# An antibody Fv against NrdH, mutation by mutation

The surface this antibody covers on NrdH, a small redox protein, spans a cysteine-bearing loop, the helix that follows it, and a second helix near the C-terminus. It mixes exposed hydrophobic side chains with basic and amide groups.

Target sequence: MVVLYTTNCPRCIVLEKKLKQKGIEFEARTDFDVKEMIKKGFASAPLLEVDGEIMAFNEANQWINNN

Starting design: VH: QVQLPESGPRLVKPSETLSLTCSVSGESISKDNVEWTWIRQHPGKGLEWIGNIYSTGITDYSPSLKTRLTISIDTSKNQFYLRLNSATAADTAVYYCARLGGIEDDDGIPVLLLGVWGQGTTVTVSS VL: DIVMTQSPLSLPVTPGEPASISCRSSQSLVANDDDTFLDWYLQKPGQSPQLLIYLVSRRASGVPDRFSGSGSGTYFTLKISRVEAEDVGVYYCMQINSTSLTFGQGTKVEIK

Predicted starting complex, target first:
């Protein structure tokens, strides 16, 4: 299960488009869910969750490239 | 052509709030694939990122400044703002606004770069 | 956060000679050039910074061919094949692969 936490910022769009280009199915979660993740101490958007593991932009971008 | 003039008081007293405005001209502040950025440079030092704001109001702040920092946006005025509370002499710097992004590659993926900068405004925090 | 460390911090050069500036990241950045948001900026004396190189190796519009960028992982290099007097200033690398934007400390290039 792949979840993208997005505010539609430039980095968010980079990850979203790369996921689509690779044909990776994902669920997009919006600004409210992103704010809740920030309250929990995660970095701001984008965040990518893969099977419960949460990655910020650098790690997420690398994960997409390898899958 | 896009221009990003910075404005605000050049002298701020210690403990007061440092407040700056970036006026965006030549494009809408709500342009897709763009974040609006504040950066500062202390005298004789390098560049320090302060924070970003997206047109929806979502911000990212430098961890070192987060507790004193507010960045805001007014899309009707085509402006975004910097407020830094409880100013000290350590906040003396040249402050720049800049645009992050605003172009895409051939596949429509945003290219993340600071391609447009303001001219900078010097703020001195002193008694 | 990803820390960017530049070397050298001061680089006196003779006009016409090559120059090289390195930038190391505290964490591996994405390996593909098209996916690695690593930029180089030049701040000429008395001016705002200006973009030179983006995506590790791509020259911004109007930047001369004598500037080139390369690297991957944790190590990136800016090269000037023949330094000219107009190339003096402070060079910064910058990454946008974390939630923070992080600049290197800067490398001051000056004519000796």
């Amino acid at each position: 299960m792949v979840v993208l936490y997005t505010t539609n910022c430039p980095r968010c769009i980079v990850l979203e488009k790369k996921l689509k280009q690779k044909g990776i199915e994902f669920e997009a979660r919006t600004d409210f869910d992103v704010k809740e993740m920030i309250k929990k101490g995660f970095a701001s958007a984008p965040l990518l969750e893969v099977d419960g593991e949460i990655m910020a932009f650098n790690e997420a971008n690398q994960w997409i490239n390898n899958n | 052509q896009v221009q990003l003039p910075e404005s605000g008081p050049r002298l701020v007293k210690p403990s007061e709030t440092l407040s700056l405005t970036c006026s965006v001209s030549g494009e809408s502040i709500s342009k897709d694939n763009v974040e609006w950025t504040w950066i500062r440079q202390h005298p004789g030092k390098g560049l320090e990122w302060i924070g970003n704001i997206y047109s929806t109001g979502i911000t990212d702040y430098s961890p070192s400044l987060k507790t004193r920092l507010t960045i805001s946006i007014d899309t009707s005025k085509n402006q975004f703002y910097l407020r830094l509370n409880s100013a000290t002499a350590a906040d003396t710097a040249v402050y720049y606004c800049a645009r992050l992004g605003g172009i895409e590659d051939d596949d429509g993926i945003p290219v993340l770069l600071l391609g447009v900068w303001g001219q900078g405004t010097t703020v001195t925090v002193s008694s | 956060d990803i820390v960017m460390t530049q070397s050298p911090l001061s680089l006196p050069v003779t006009p016409g000679e090559p120059a090289s500036i390195s930038c190391r990241s505290s964490q591996s950045l994405v390996a593909n050039d098209d996916d690695t948001f690593l930029d180089w900026y030049l701040q000429k004396p008395g001016q705002s910074p200006q973009l030179l190189i983006y995506l590790v190796s791509r020259r911004a519009s109007g930047v001369p061919d004598r500037f080139s960028g390369s690297g991957s992982g944790t190590y990136f290099t800016l090269k000037i094949s023949r330094v000219e007097a107009e190339d003096v200033g402070v060079y910064y690398c910058m990454q946008i692969n974390s939630t923070s934007l992080t600049f290197g400390q800067g490398t001051k290039v000056e004519i000796k």

HC and LC mark the binder's heavy and light chains, each numbered sequentially rather than by an antibody scheme. Every trial modifies the working design, the best so far. All structures and binding effects are computed, not measured, and may be mistaken.

## Trial 1: HC E35->Y

HC E35, in CDR-H1, lies against target C9 and P10 and forms a salt bridge with target R11. With tyrosine here, predicted binding weakens.

The variant has no reliable pose. Tyrosine removes the charge and adds bulk, either of which could disturb the fit beside the arginine.

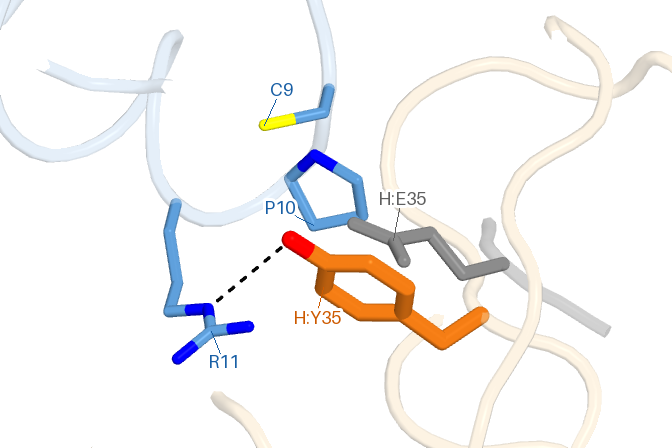
HC E35->Y beside target C9, P10 and R11, with the old side chain gray, the new one orange and target residues blue. In every panel, a dashed line is a polar contact in that particular model; only those that persist from model to model count as bonds in the text.

## Trial 2: HC V111->T, LC A31->G, LC S98->N

HC V111 and LC A31 have no lasting target contact, while LC S98, in CDR-L3, hydrogen-bonds to target R11 through its backbone. Once these mutations are in the sequence, predicted affinity is higher, and this becomes the working design.

HC T111 stays off the target, LC G31 grazes target N65, and LC N98 keeps the backbone bond. HC I58 leaves target T7, and HC I109 leaves target V14. These shifts do not explain the gain, and no single mutation can take credit.

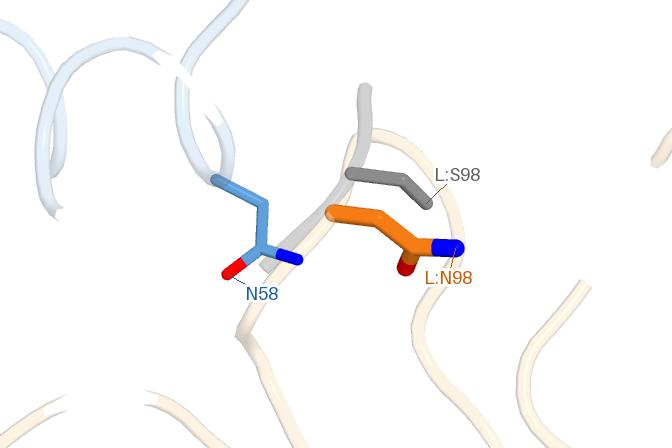
LC S98->N with target N58.

## Trial 3: HC D32->N, HC I58->S, LC G31->W

HC D32 rests against target N8, HC I58 now meets target V34 and K35, and LC G31 brushes target N65. Once the mutations are made, the modelled interaction is severely undermined.

No trustworthy pose emerges. Tryptophan may crowd the space around the glycine, and serine gives up hydrophobic surface, but their effects cannot be separated.

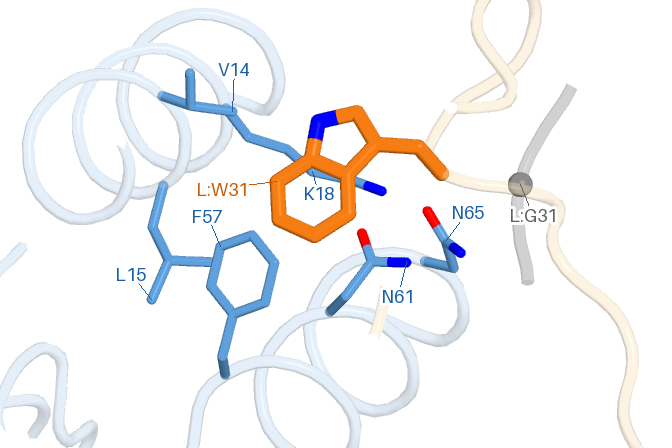
LC G31->W amid target V14, L15, K18, F57, N61 and N65.

## Trial 4: HC N52->G, HC T56->S, LC N97->R

The old contacts are all light: HC N52 with target R11, HC T56 with target D31 and K35, and LC N97 with target F57 and N58. Predicted binding deteriorates after these mutations.

The variant's placement is uncertain. A new arginine near target R11 could be repelled, or glycine could loosen CDR-H2.

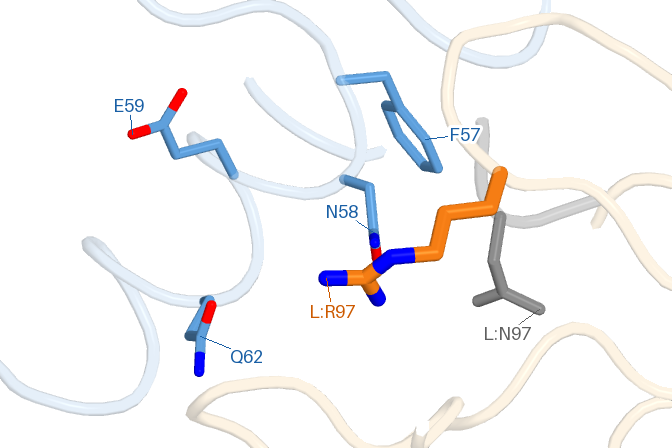
LC N97->R laid onto the earlier design's pose, with target F57, N58, E59 and Q62.

## Trial 5: HC D32->T, HC Y54->F, LC G31->S

HC Y54, in CDR-H2, covers target T7, N8 and C9 and hydrogen-bonds to the N8 backbone. HC D32 also meets target N8, and LC G31 skims target N65. This variant is expected to bind less well than the working design.

It yields no dependable pose. Phenylalanine lacks tyrosine's hydrogen-bonding hydroxyl, a plausible cost, though the other mutations may contribute.

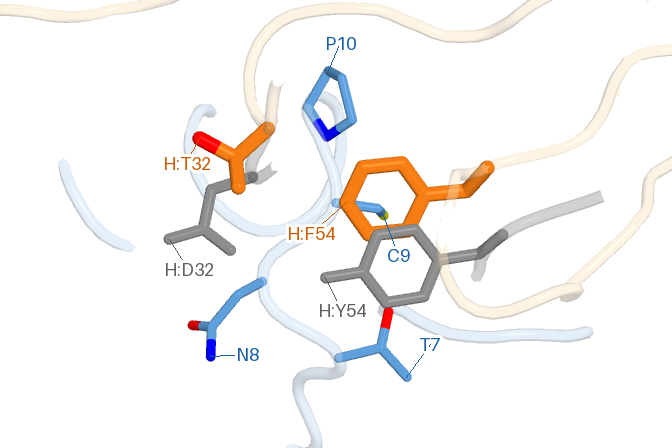
HC Y54->F and HC D32->T along target T7, N8, C9 and P10.

## Trial 6: LC F37->W

LC F37, in CDR-L1, sits against the hydrophobic target residues V14 and F57. With tryptophan, binding weakens in the prediction.

The new ring keeps both partners, but HC D32 loses target N8. Perhaps the extra bulk shifts the Fv, at a cost elsewhere in the interface.

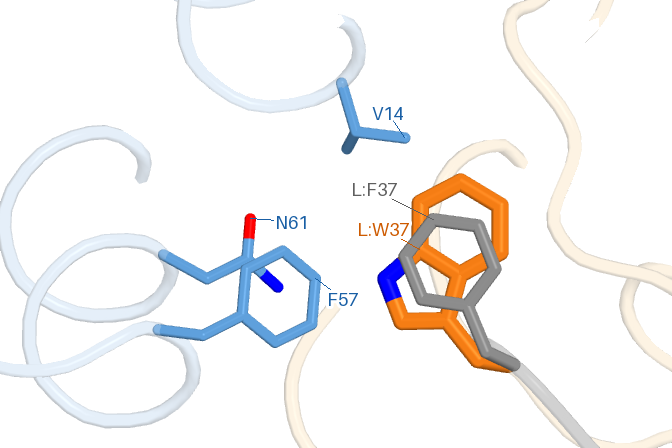
LC F37->W with target V14, F57 and N61.

## Trial 7: HC I58->N

HC I58 leans on target V34 and K35. Once asparagine replaces it, computed affinity is lower.

HC N58 only grazes target T7. HC D32 and N33 lose target N8, including a backbone hydrogen bond, and HC N33 also leaves target I13. New contacts, from HC Y54 to target P10, LC V30 to target E59 and LC N97 to target R11, apparently do not compensate. Isoleucine's nonpolar bulk probably helps seat this edge.

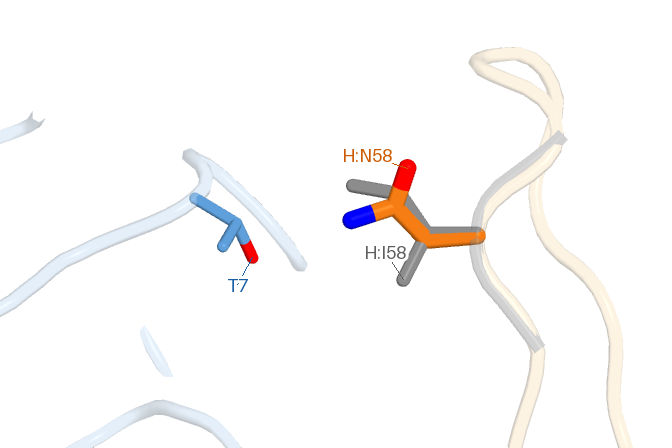
HC I58->N near target T7, with the old binder laid onto the new pose.

## Trial 8: HC D32->Y

HC D32, in CDR-H1, touches target N8. Once it becomes tyrosine, the predicted interaction is undermined.

The complex cannot be modelled with confidence. Aspartate's small size, its charge, or both may suit this spot beside the target loop.

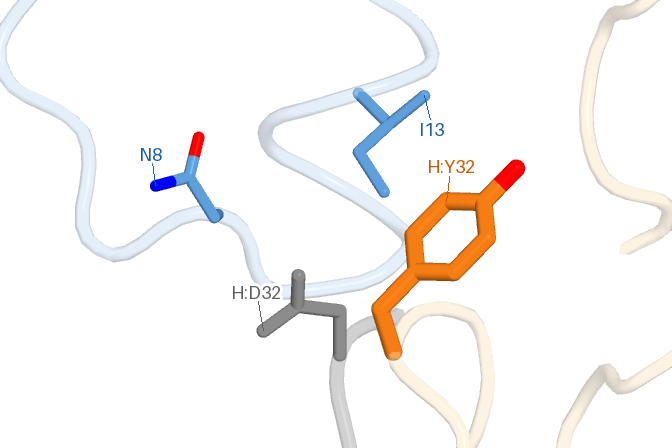
HC D32->Y near target N8 and I13.

## Trial 9: HC D32->N, LC I96->L, LC L101->F

HC D32 meets target N8, LC I96 brushes target R11 and F57, and LC L101 brushes target R11. After these mutations, modelled binding deteriorates.

LC F101 presses against target R11, but LC L96 retains only a faint touch on target F57, and HC N32 merely skims target N8, C9 and I13. HC N33 loses its backbone bond to target N8 and its contact with I13, and HC D60 loses its bond to target S44. These losses plausibly outweigh the added packing.

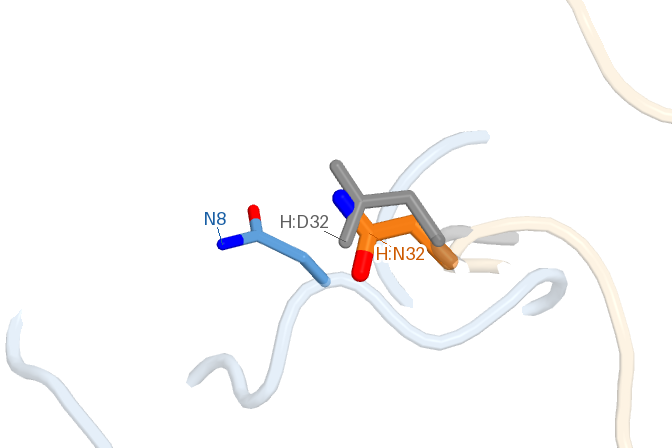
HC D32->N beside target N8.

## Trial 10: LC T99->A

LC T99, in CDR-L3, lightly touches target R11, A43 and S44. For the alanine variant, binding is expected to fall below the working design's.

Alanine no longer reaches target S44. LC N98 gains a hydrogen bond to the target N58 backbone, while HC Y54 loses packing against target N8. Threonine may help position the binder despite its faint contacts.

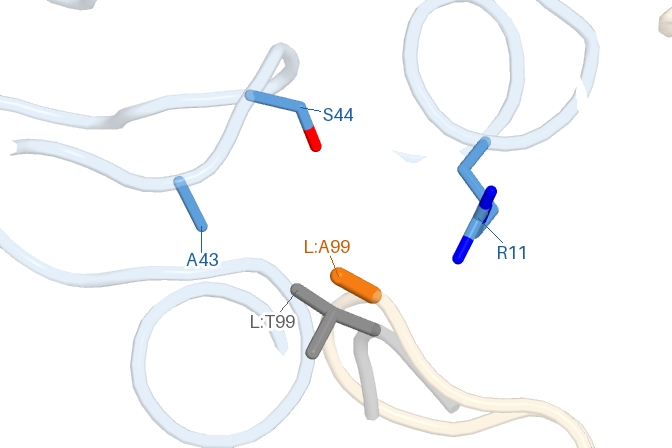
LC T99->A with target R11, A43 and S44.

## Trial 11: HC E35->H, HC D60->G, LC I96->V

HC E35 lies against target C9 and P10, HC D60 hydrogen-bonds to target S44, and LC I96 grazes target R11 and F57. With these mutations, predicted binding weakens sharply.

No credible pose is found. Both acids formed salt bridges with target R11 in the starting design, so stripping negative charge from its surroundings is a likely cause, though not an isolated one.

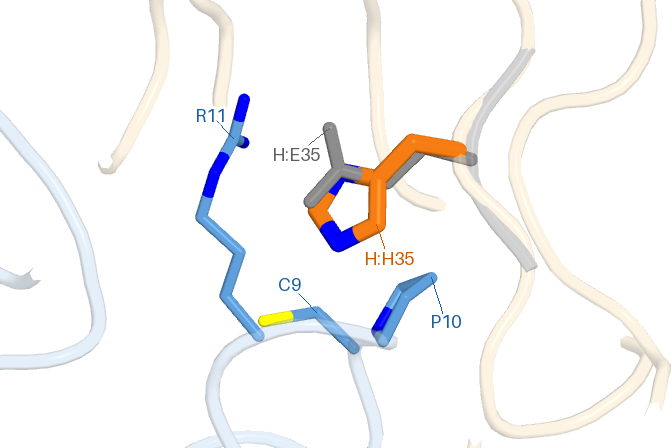
HC E35->H laid onto the earlier design's pose, with target C9, P10 and R11.

## Trial 12: LC V30->L

LC V30, in CDR-L1, touches target Q62 on the C-terminal helix. Once leucine is in the sequence, predicted affinity is higher, and the mutation joins the working design.

LC L30 keeps target Q62, reaches target N58, and hydrogen-bonds to N58 through its own backbone. The longer side chain probably lets the loop settle more fully against the helix.

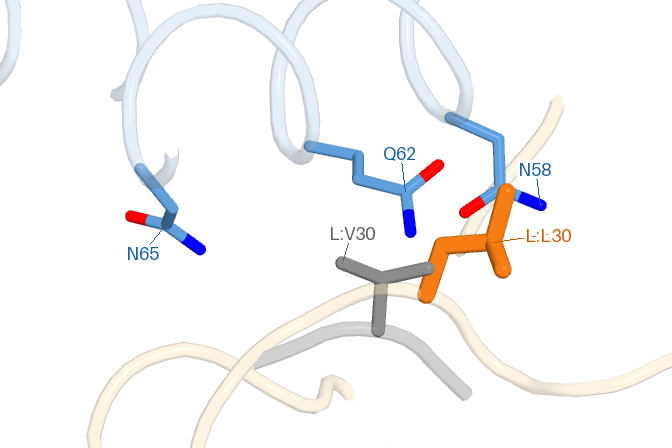
LC V30->L with target N58, Q62 and N65.

## Trial 13: LC N32->S

LC N32, also in CDR-L1, just reaches target N65. Once the mutation is made, the computed interaction is weakened.

Serine makes no steady target contact. Its shorter reach may matter, although so faint a contact is a thin explanation.

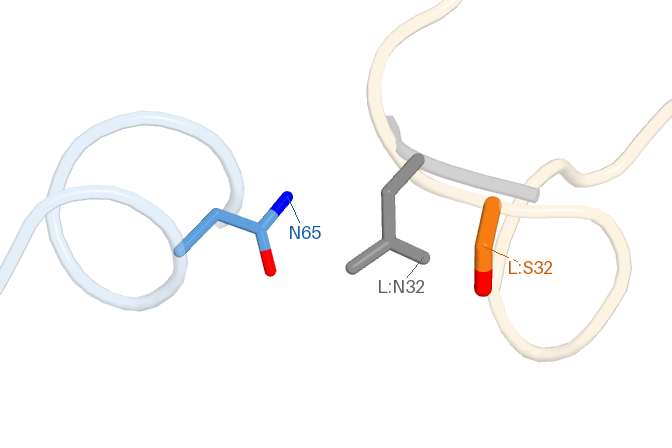
LC N32->S near target N65.

## Trial 14: HC G101->T

HC G101, in CDR-H3, grazes target P10. Predicted binding improves after the mutation, which is carried into the working design.

Threonine also only grazes target P10, and the gains lie farther along the loop. HC E104 now lies against target K17 and hydrogen-bonds to target Q21, as does the HC G108 backbone. Meanwhile HC E35 loses target C9, and HC Y54 loses packing against target N8. Replacing flexible glycine with a β-branched residue may steer CDR-H3 toward the helix.

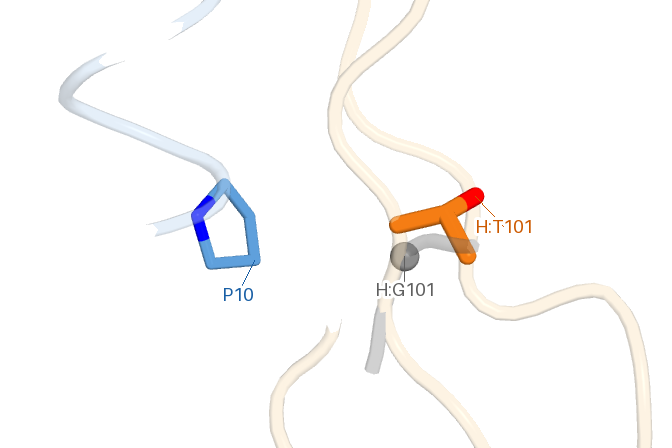
HC G101->T beside target P10.

## Trial 15: HC T101->R, LC N32->S, LC N98->D

HC T101 brushes target P10, and LC N32 now rests against target N65. LC N98 covers target A56, F57 and N58, and hydrogen-bonds to target R11, E59 and the F57 and N58 backbone. This variant is expected to bind far less well than the working design.

HC R101 has no stable contact, LC S32 skims target N65, and HC E104 loses its bond to target Q21. LC D98 keeps its bonds to the target backbone but loses those to R11 and E59, along with packing against F57. Aspartate lacks asparagine's side-chain donor and may repel target E59, though the arginine could also disturb CDR-H3.

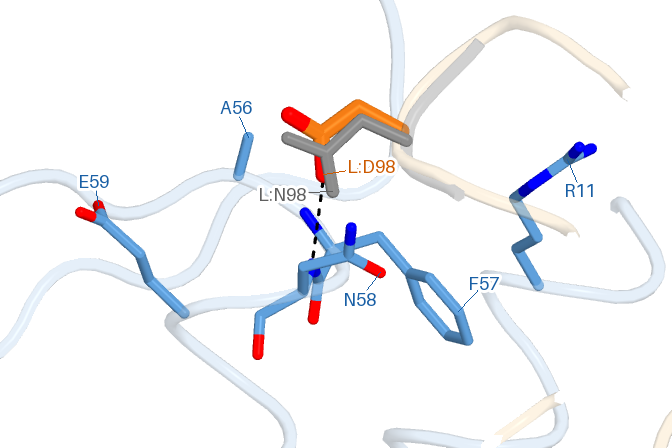
LC N98->D among target R11, A56, F57, N58 and E59.

## Trial 16: LC N32->S

LC N32 sits against target N65 in a working design that, unlike that of trial 13, carries HC T101. With serine, predicted binding holds about steady, and the working design keeps asparagine.

This time serine retains a light touch on target N65, so its cost appears to depend on context. The result also suggests that the large drop in trial 15 comes mainly from the other mutations.

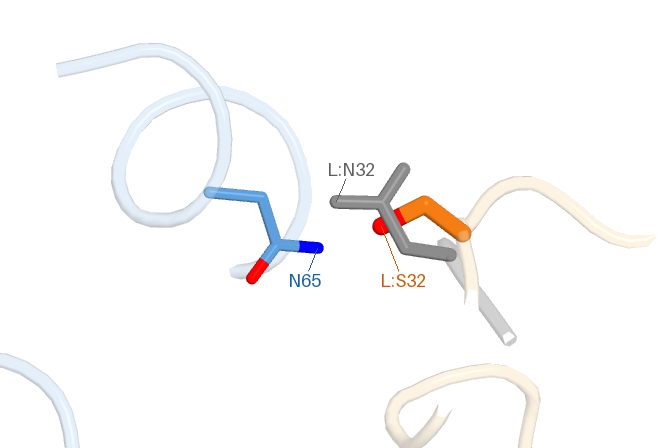
LC N32->S with target N65.

## Trial 17: HC G108->F

HC G108, in CDR-H3, hydrogen-bonds to target Q21 through its backbone. Once phenylalanine is in the sequence, computed affinity is much lower.

HC F108 keeps that bond and adds packing against target Q21, while HC I58 gains target I38 and HC D60 bonds to target S44. However, HC E104 loses target K17 and Q21, and HC P110 loses target K17. Glycine probably permits a loop shape that a bulky residue disrupts.

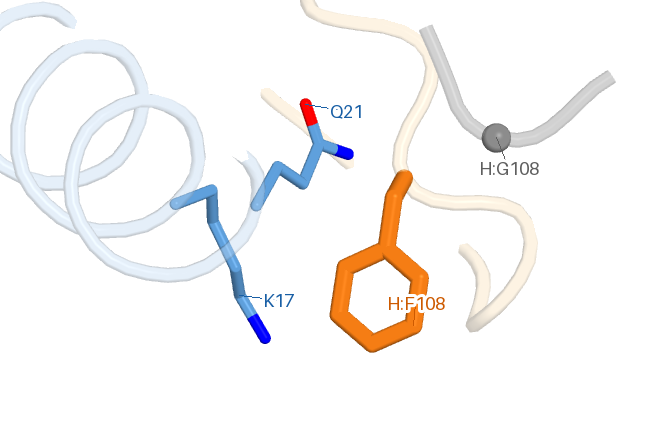
HC G108->F near target K17 and Q21.

## The resulting design

The best design is the one from trial 14, carrying HC G101->T, HC V111->T, LC V30->L, LC A31->G and LC S98->N. It is predicted to bind far better than the start, with a confidently modelled interface.

Final design: VH: QVQLPESGPRLVKPSETLSLTCSVSGESISKDNVEWTWIRQHPGKGLEWIGNIYSTGITDYSPSLKTRLTISIDTSKNQFYLRLNSATAADTAVYYCARLTGIEDDDGIPTLLLGVWGQGTTVTVSS VL: DIVMTQSPLSLPVTPGEPASISCRSSQSLLGNDDDTFLDWYLQKPGQSPQLLIYLVSRRASGVPDRFSGSGSGTYFTLKISRVEAEDVGVYYCMQINNTSLTFGQGTKVEIK

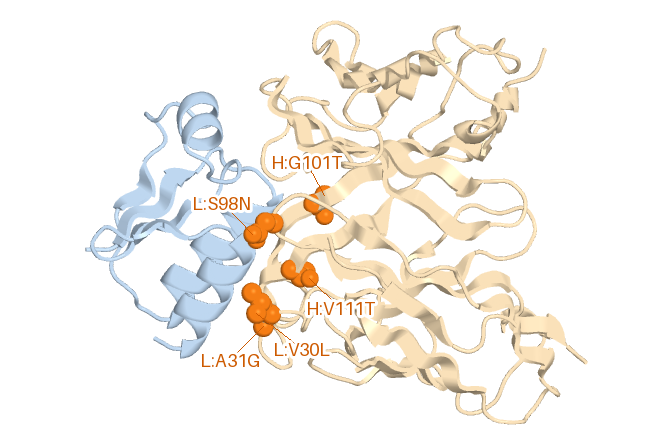
The whole final complex, with the target pale blue, the binder pale orange, and side chains that differ from the start as orange spheres.

## What NrdH wants from a binder

Around target T7 to R11, the predictions favor aspartate at HC 32, a backbone hydrogen bond from HC N33, tyrosine at HC 54, and glutamate at HC 35 to pair with R11. Nearby, target V34 suits hydrophobic HC I58.

Target V14 and F57 take nonpolar partners, LC F37 and HC L112, with HC P110 also covering V14. Target K17 and K18 are met by acids, HC E104 and LC D35. Threonine at HC 101 and glycine at HC 108 appear to hold CDR-H3 against this helix. Around target N58, the predictions favor leucine at LC 30 and a neutral, hydrogen-bonding asparagine at LC 98, with threonine kept at LC 99.

They disfavor larger aromatic side chains at HC 32, 35 and 108 or LC 37, asparagine at HC 58, and probably any loss of negative charge near target R11. Judge a mutation by the whole interface, since a contact gained locally can cost more elsewhere.